Substitutions in an antibody Fv against a GAF domain-containing protein

The target is a GAF domain-containing protein from Pseudomonadota: MPTTAHSTPEAFRSFRQAFDAQGLRAALGELAMLSDYRYIGIWRFQDGRAAAAVHVDRQNPLEENAAEVPETATYCTFVRDSGQPFRTADSQADPRLGTHPARDVVRTYCGVPLMDSEGAVLGTLCHYDLEPRDPEQINVELMLMVSSFISLNGHLPHYPAA

The starting binder is an antibody Fv: VH: EVQLVQSGAEVKKPGASVKVSCKASGYNITDYALHWVRQAPGQGLEWIGGINVAFNFTKYRRKFQGRVTMTADTSTSTVYMELSSLRSEDTAVYYCTREGRQFFPNPLAYWGQGTLVTVSS VL: DVQVTQSPSSLSASVGDRVTITCRSSQSVRNIFGNNKLSWYLHKPGKAPQLLIYGASNRASGVPDRFSGSGSGTDFTLTISSLQPEDFATYYCLQTLSPERTFGQGTKVEIK

In silico complex, binder last:
């Protein structure tokens, strides 16, 4: 997957075209195709738990959900707590993750915050994989543009209903 | 509320094709995959395949590969299943069905009413 | 491909009986998060299938307490603790771990 085939504005326009034509999941699929990362998702937090409100598995596109897990079992809490992007190329080589519950399963991750207009982090937009991947395949500037579009224009999905 | 409403019963001759529709309401069809399941008389439930509309991705059970095509029309919120080269053993009730996101892990939670397809000379 | 096999193929029972149905998969159906991608359905003639159990052991909304599921990995059980008149039906397990979803062959529960 060439990560330099299009400028960030061009990639965002492609995202917007897919969003307008087919909706959020289709638009996230466009982002997923820009890298070798297996998963893209929008994760929400509720009552100490995290769940994917939108989730795409490139190897199994009929799969709709990831799981509902304790929030501490996700790297998404690093994004929520800092309000900043969080990236790891290989969890097993990252000293920040030595005891993290996901380190042996989610090997690579790139996430950005989904914020409301007051700066509260409502969730994360993230790419991840079960194998180490080159983090330079992920355009963080594009992810931040998409994140802002989703959260500030009323397109953020709710935490999945029980 | 999520609803899946299917087209009416069909009678076909061997060698023909049938196209069954499934109109979805209560959600955006690009947000969830839609699956097709059939039951022939005296037989169990059989998964035929599924479509992820957002990616225009389809997966079919191997025995149907080459005879089945699943498509979608987002403007009408409708998914179609077309089965070609019909045989008498294709006589069955065909269901469309969707997974329930909030049920972890996601079962087939929403079902259409079924469409009887009869293949006879 | 993941194959699932139910046992028995059919059984006869009376109202009030305890009924046990098993489902065995050819390989583990646990996903990377530890969830069993195995569900149970009830199917009556002329009606769409009805979800009973998901994640091997969780009752779907509105399903009576007499239905319970257990098992993990490859071996799963549906139990009906006290059979009621409305429970005479065919029961199916379904695995959804793999892209090709597969049903068990079904277990018909008939009145004795």
């Amino acid at each position: 997957m060439p990560t330099t085939a299009h400028s960030t504005p061009e990639a965002f326009r492609s995202f917007r075209q897919a969003f307008d034509a087919q909706g959020l999941r289709a638009a996230l699929g466009e982002l997923a195709m820009l890298s070798d990362y297996r998963y893209i998702g929008i994760w929400r937090f509720q009552d100490g738990r995290a769940a994917a409100a939108v989730h795409v598995d490139r190897q199994n596109p009929l799969e709709e959900n990831a799981a509902e897990v304790p929030e501490t079992a996700t790297y998404c809490t690093f994004v929520r707590d800092s309000g900043q992007p969080f990236r790891t190329a290989d969890s097993q080589a990252d000293p920040r993750l030595g005891t993290h519950p996901a380190r042996d399963v989610v090997r690579t991750y790139c996430g950005v915050p989904l914020m409301d207009s007051e700066g509260a982090v409502l969730g994360t937009l993230c790419h991840y994989d079960l194998e180490p991947r080159d983090p330079e395949q992920i355009n963080v500037e594009l992810m931040l543009m998409v994140s802002s579009f989703i959260s500030l224009n009323g397109h953020l999905p709710h935490y999945p209903a029980a | 509320e999520v609803q899946l409403v299917q087209s009416g019963a069909e009678v076909k001759k061997p060698g023909a094709s049938v196209k069954v529709s499934c109109k979805a309401s209560g959600y955006n069809i690009t947000d969830y995959a839609l699956h097709w399941v059939r039951q022939a008389p005296g037989q169990g439930l059989e998964w035929i395949g599924g479509i992820n509309v957002a990616f225009n991705f389809t997966k079919y059970r191997r025995k149907f590969q080459g005879r089945v095509t699943m498509t979608a029309d987002t403007s009408t919120s409708t998914v179609y299943m077309e089965l070609s080269s019909l045989r008498s053993e294709d006589t069955a009730v065909y269901y469309c069905t969707r997974e329930g996101r909030q049920f972890f892990p996601n079962p087939l939670a929403y079902w259409g009413q079924g469409t009887l397809v009869t293949v006879s000379s | 491909d993941v194959q699932v096999t139910q046992s028995p193929s059919s059984l006869s029972a009376s109202v009030g009986d305890r009924v046990t149905i098993t489902c065995r998969s050819s390989q583990s159906v646990r996903n990377i998060f530890g969830n069993n991608k195995l569900s149970w359905y009830l199917h009556k003639p002329g009606k769409a299938p009805q979800l009973l159990i998901y994640g091997a052991s969780n009752r779907a909304s509105g399903v009576p307490d007499r239905f319970s599921g257990s098992g993990s990995g490859t071996d799963f059980t549906l139990t009906i603790s006290s059979l009621q008149p409305e429970d005479f039906a065919t029961y199916y397990c379904l695995q959804t771990l793999s892209p090709e979803r597969t049903f068990g062959q079904g277990t018909k529960v008939e009145i004795k």

Binder residues carry the prefix HC (heavy chain) or LC (light chain), and residues without a prefix belong to the target. Numbering runs sequentially along each chain and follows no antibody scheme.

The site centers on the target loop from N60 to V69, which offers hydrophobic P61 and L62, acidic E63 and E64, and polar N65. The HC also meets a helix bearing Q22, R25 and A26, while the LC reaches V105 and L130. Every structure and binding effect here is computed, with none measured.

1. HC F57, in CDR-H2, rests against P61 and L62. Does F to Y at HC position 57 weaken or strengthen the predicted grip on the target? It strengthens it, and this variant becomes the working design. Tyrosine touches the same two residues, so the contacts do not explain the gain. Its hydroxyl may simply suit a partly exposed position.

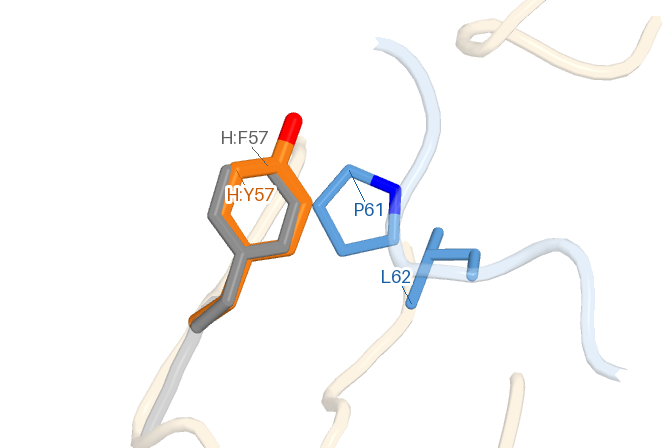
F to Y at HC position 57 is shown with the old side chain gray, the new one orange, and target residues P61 and L62 blue. Only one of the repeated predictions is pictured each time, with dashes for its possible hydrogen bonds; some don't hold up in repeat predictions, and the text doesn't count them.

2. HC N106, in CDR-H3, lies against N65 and hydrogen-bonds to it. What is your best estimate: does N to G at HC position 106 strengthen, weaken or preserve binding? It weakens it greatly, by the computed estimate, and is dropped. The binder can no longer be placed reliably. Glycine removes the amide and loosens the backbone, and either could unsettle the loop.

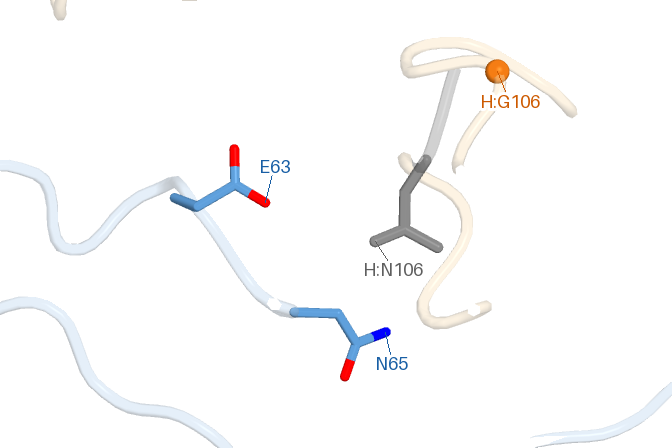
The variant with N to G at HC position 106 is laid onto the earlier design's pose, beside E63 and N65.

3. HC A33, in CDR-H1, touches L62 and E64, and its backbone hydrogen-bonds to E64. Up, down or flat: where does A to I at HC position 33 send predicted binding? Far down, so alanine stays. No dependable arrangement of the complex emerges. A branched side chain probably needs more room than this close approach allows.

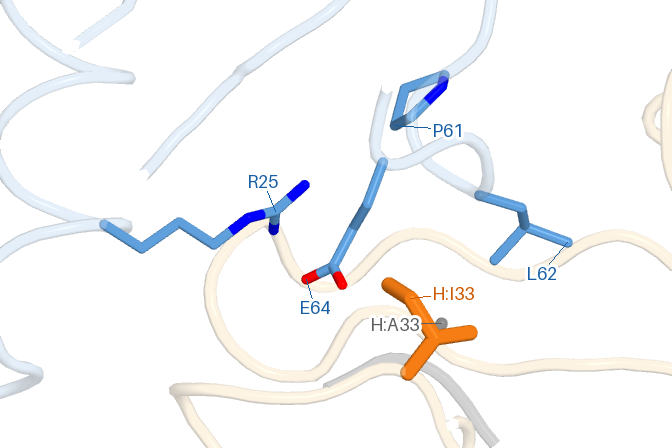
A to I at HC position 33 is shown with R25, P61, L62 and E64.

4. HC D31, in CDR-H1, only grazes R25 and E64. Would adopting D to G at HC position 31 improve the working design? No, it is predicted to be a lateral change, and it is not kept. Glycine grazes the same pair, while LC R101 gains a salt bridge to E63. The aspartate side chain seems to contribute little.

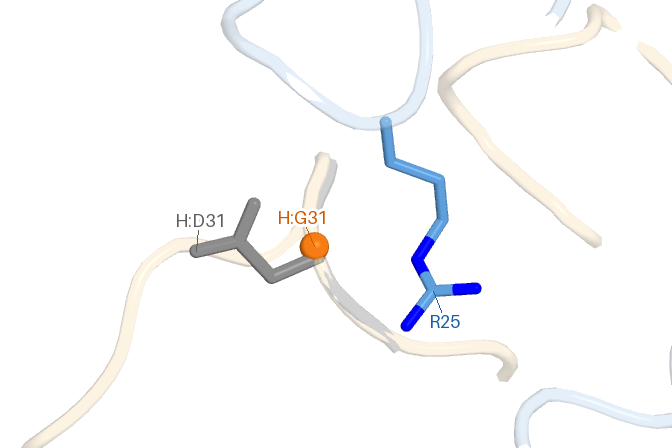
D to G at HC position 31 is shown near R25.

5. HC F55, in CDR-H2, lies across R25, A26, G29 and V56. What is your verdict on F to I at HC position 55: a help, a hindrance or neither? Neither, really, in the prediction, and phenylalanine remains. Isoleucine leans on P61 instead, so one hydrophobic contact may be making up for those it gives up.

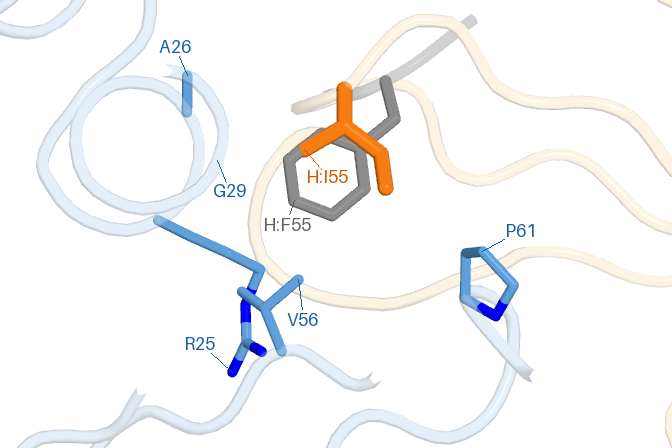
F to I at HC position 55 is shown among R25, A26, G29, V56 and P61.

6. LC R101, in CDR-L3, brushes N60, L62 and E63. Would you classify R to Y at LC position 101 as affinity-enhancing, affinity-reducing or neutral? Neutral, as modelled, and the working design is unchanged. Tyrosine makes only faint contact with N60 and L62. Elsewhere, HC N52 settles against P61 while HC W47 leaves L62, changes that may offset each other.

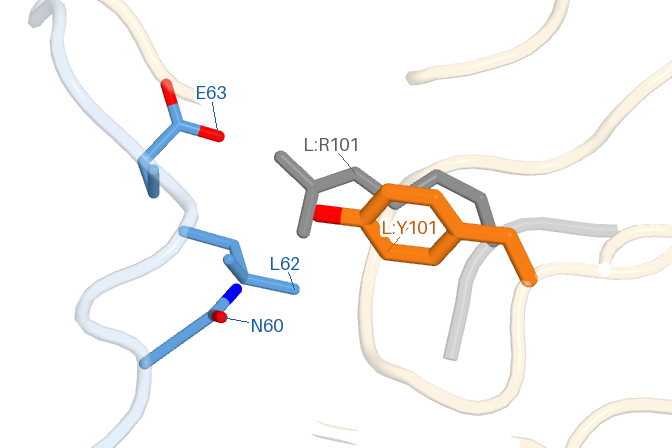
R to Y at LC position 101 is shown with N60, L62 and E63.

7. HC T30, in CDR-H1, hydrogen-bonds to the Q22 backbone, and LC N35, in CDR-L1, skims A66 and A67. Do T to N at HC position 30 and N to E at LC position 35 together loosen or tighten the modelled grip? They tighten it, and both are carried forward. HC N30 only brushes Q22 and R25, and LC E35 finds no lasting partner. In CDR-H3, the HC R101 backbone gains a hydrogen bond to N65, and HC F103 reaches P160 and A161 as HC F104 leaves P160. The benefit may be indirect, and neither substitution can be credited alone.

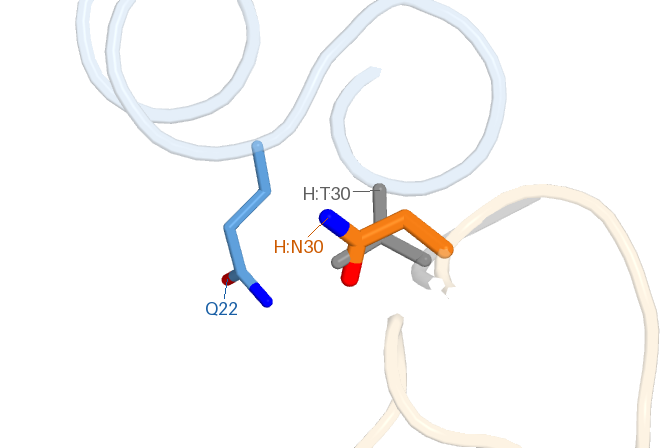
T to N at HC position 30 is shown beside Q22.

8. HC N52, in CDR-H2, touches P61 and hydrogen-bonds to its backbone and to E64. Would you estimate that N to Q at HC position 52 strengthens, weakens or preserves binding? It strengthens predicted binding and joins the working design. Glutamine keeps the P61 contacts but gives up the bond to E64. Meanwhile, HC Y32 meets E64 and HC N30 bonds to the Q22 backbone, although HC R101 nears the like-charged R25. The longer amide may let neighboring CDR-H1 sit better.

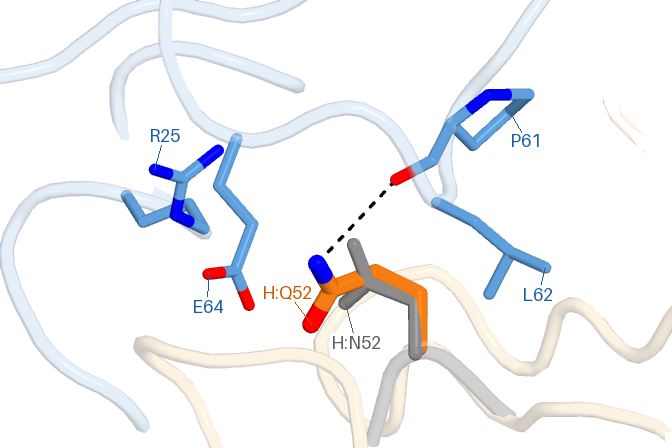
N to Q at HC position 52 is shown with R25, P61, L62 and E64.

9. HC Y32, in CDR-H1, rests on E64, and HC A54, in CDR-H2, on A26. With Y to H at HC position 32 and A to E at HC position 54, is computed binding up, down or flat? Down, and neither is kept. Histidine adds a hydrogen bond to E64, while glutamate forms a salt bridge with R25 and hydrogen bonds along the helix. However, HC N30 loses its hold on Q22. That loss, or the cost of stripping water from polar groups, may outweigh the new bonds.

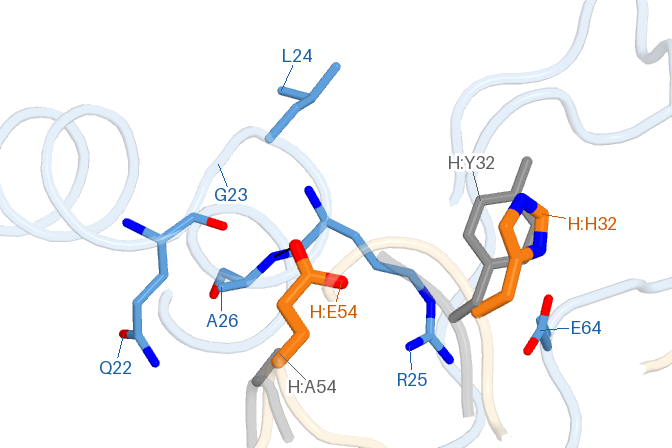
A to E at HC position 54 and Y to H at HC position 32 are shown with Q22 through A26 and E64.

10. HC Q102, in CDR-H3, sits against A161 and A162 at the end of the target chain. Would switching to the variant with Q to L at HC position 102 improve the binder? No, it is a large predicted setback, so glutamine stays. Leucine makes no consistent contact. Despite new hydrogen bonds elsewhere to N60 and N65, HC Q52 loses its bond to P61, and HC F104 leaves A51 and A67. This position may be too exposed to reward a nonpolar side chain.

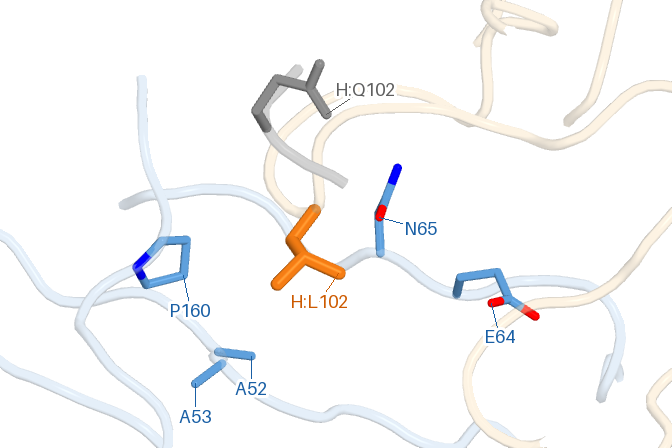
Q to L at HC position 102 is shown with the old binder laid onto the new pose, near target residues A52, A53, E64, N65 and P160.

11. LC I32, in CDR-L1, nestles against V105 and L130. Is I to W at LC position 32 a help, a hindrance or neither? A major hindrance to predicted binding, and it is discarded. Tryptophan additionally reaches V106 and Y128, but the binder shifts, losing the HC Q52 bond to P61 and the HC Q102 contact with A162. The large ring probably fits only at the expense of the wider interface.

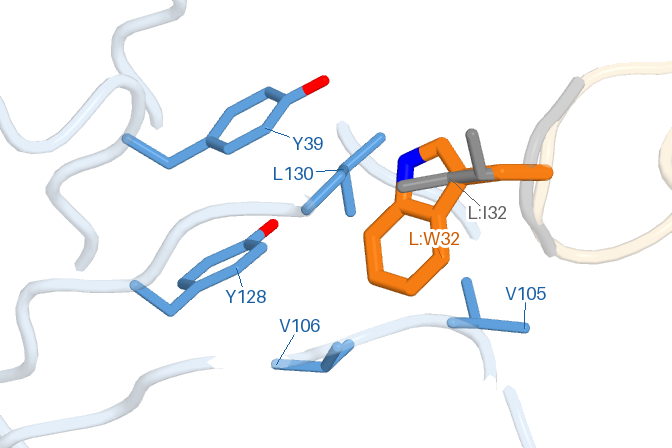
I to W at LC position 32 is shown among Y39, V105, V106, Y128 and L130.

12. HC H35, in CDR-H1, presses on L62. How would you class H to I at HC position 35: affinity-enhancing, affinity-reducing or neutral? Strongly affinity-reducing, as computed, so histidine remains. Isoleucine scarcely reaches L62, HC Q52 loses its bond to P61, and HC F55 comes off R25. Shape seems to matter more here than hydrophobicity.

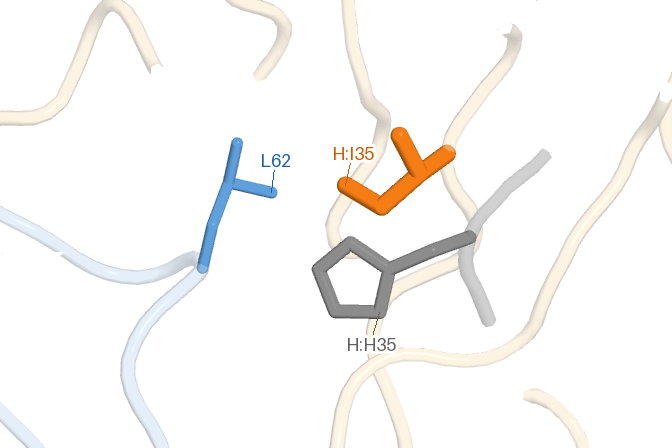
H to I at HC position 35 is shown beside L62.

13. The methyl group of HC A54 meets A26 on the helix. Does A to S at HC position 54 weaken or strengthen the expected grip? It weakens it, and alanine is retained. Serine still touches A26, but the hydrogen bonds from HC N30 to Q22 and from HC Q52 to P61 disappear. A polar group may suit this spot poorly, which would also fit the earlier pair containing glutamate.

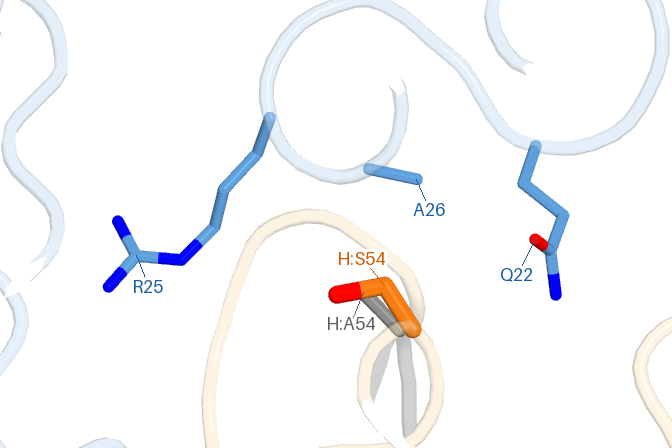
A to S at HC position 54 is shown with Q22, R25 and A26.

14. HC F104, in CDR-H3, contacts A51, A67, E68 and P160. By your estimate, does F to G at HC position 104 strengthen, weaken or preserve binding? It strengthens it, by this prediction, and enters the working design. The glycine backbone hydrogen-bonds to N65 and to the A66 backbone. HC F103 now rests on E68 and P160, and HC Q102 bonds to the A161 backbone. Removing the ring probably lets the loop draw closer while its neighbor covers part of the vacated surface.

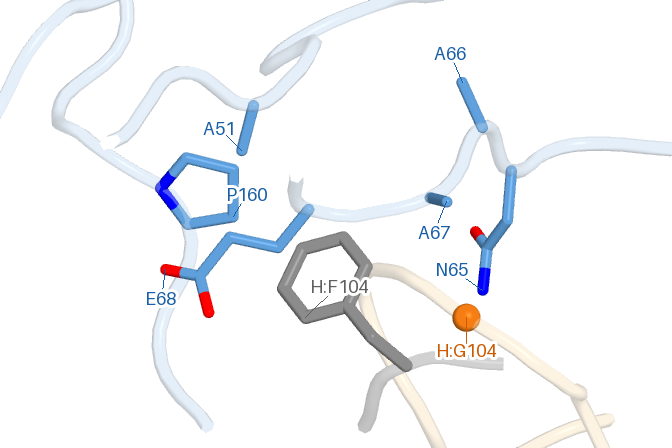
F to G at HC position 104 is shown with A51, N65 through E68, and P160.

15. LC R101 now makes only glancing contact with N60 and L62. In this working design, does R to Y at LC position 101 leave modelled binding up, down or flat? Down, so arginine stays. Tyrosine brushes the same pair, while HC Q52 gains contact with P61 and LC F33 with W43, none of which explains the decline. The same substitution is neutral in variant 6, so its effect appears to depend on the surrounding sequence.

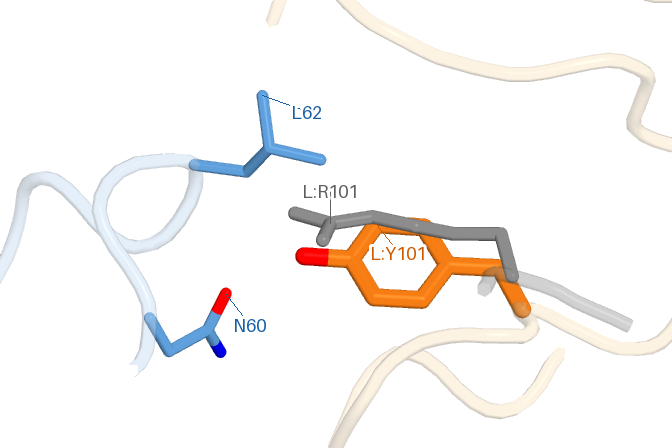
R to Y at LC position 101 is shown beside N60 and L62.

16. HC A54 touches R25 and A26, and HC F103, in CDR-H3, covers E68 and P160 through A162. Would A to E at HC position 54 with F to K at HC position 103 improve the working design? No, the prediction is a severe setback, and both are dropped. Glutamate forms a salt bridge with R25 and lysine with E68, but HC N30 lets go of Q22 and the HC D31 backbone loses its bond to R25. Partly burying these charges may cost more than pairing them returns, though the blame cannot be divided between them.

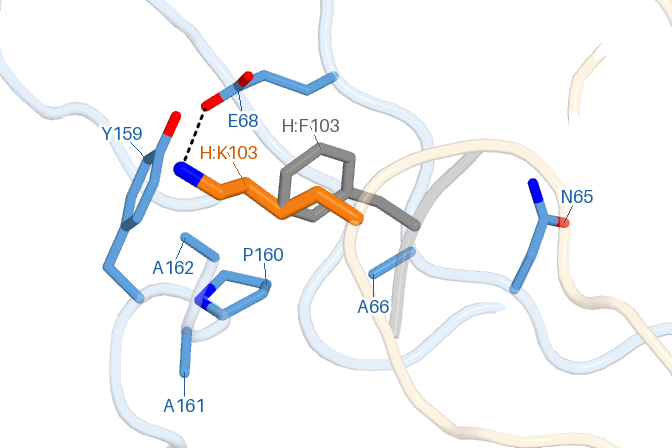
F to K at HC position 103 is shown with N65, A66, E68 and Y159 through A162.

The best design overall is variant 14, which has a confidently modelled interface and is predicted to bind far better than the start. It carries T to N at HC position 30, N to Q at HC position 52, F to Y at HC position 57, F to G at HC position 104, and N to E at LC position 35.

Its sequence is: VH: EVQLVQSGAEVKKPGASVKVSCKASGYNINDYALHWVRQAPGQGLEWIGGIQVAFNYTKYRRKFQGRVTMTADTSTSTVYMELSSLRSEDTAVYYCTREGRQFGPNPLAYWGQGTLVTVSS VL: DVQVTQSPSSLSASVGDRVTITCRSSQSVRNIFGENKLSWYLHKPGKAPQLLIYGASNRASGVPDRFSGSGSGTDFTLTISSLQPEDFATYYCLQTLSPERTFGQGTKVEIK

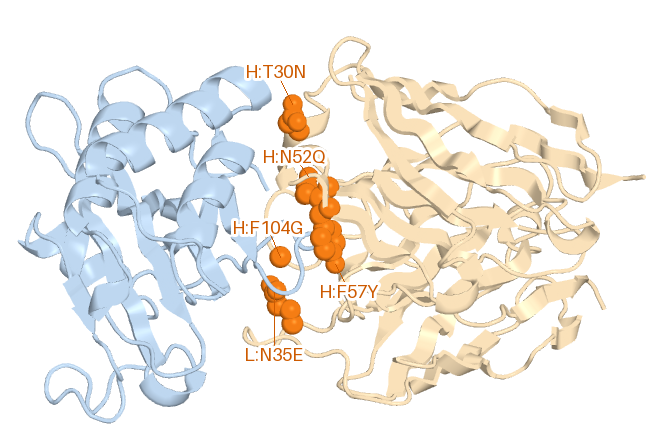
The whole final complex is shown with the target pale blue, the binder pale orange, and the side chains that differ from the start as orange spheres.

Against this target, the predictions favor a close fit around P61 and L62: small alanine at HC position 33, histidine at HC position 35, tyrosine at HC position 57, and glutamine at HC position 52 to bond with the P61 backbone. That bond vanishes in several poorer variants. Further along the loop, LC K37 pairs with E63 and LC F33 covers A66 and A67, though neither is tested by substitution.

In CDR-H3, they favor asparagine at HC position 106 against N65 and glycine at HC position 104 for backbone hydrogen bonds, with polar HC Q102 and aromatic HC F103 meeting the target's tail. On the flanks, they prefer small, nonpolar HC A54 against the helix and medium-sized LC I32 against V105 and L130. HC position 31 tolerates glycine, and HC position 55 tolerates isoleucine.

They argue against extra bulk at HC position 33 or LC position 32, polar groups at HC position 54, and giving up the polar side chains of HC H35, HC Q102 or HC N106. Added salt bridges or broader local contact do not by themselves improve predicted binding, particularly when hydrogen bonds elsewhere are lost.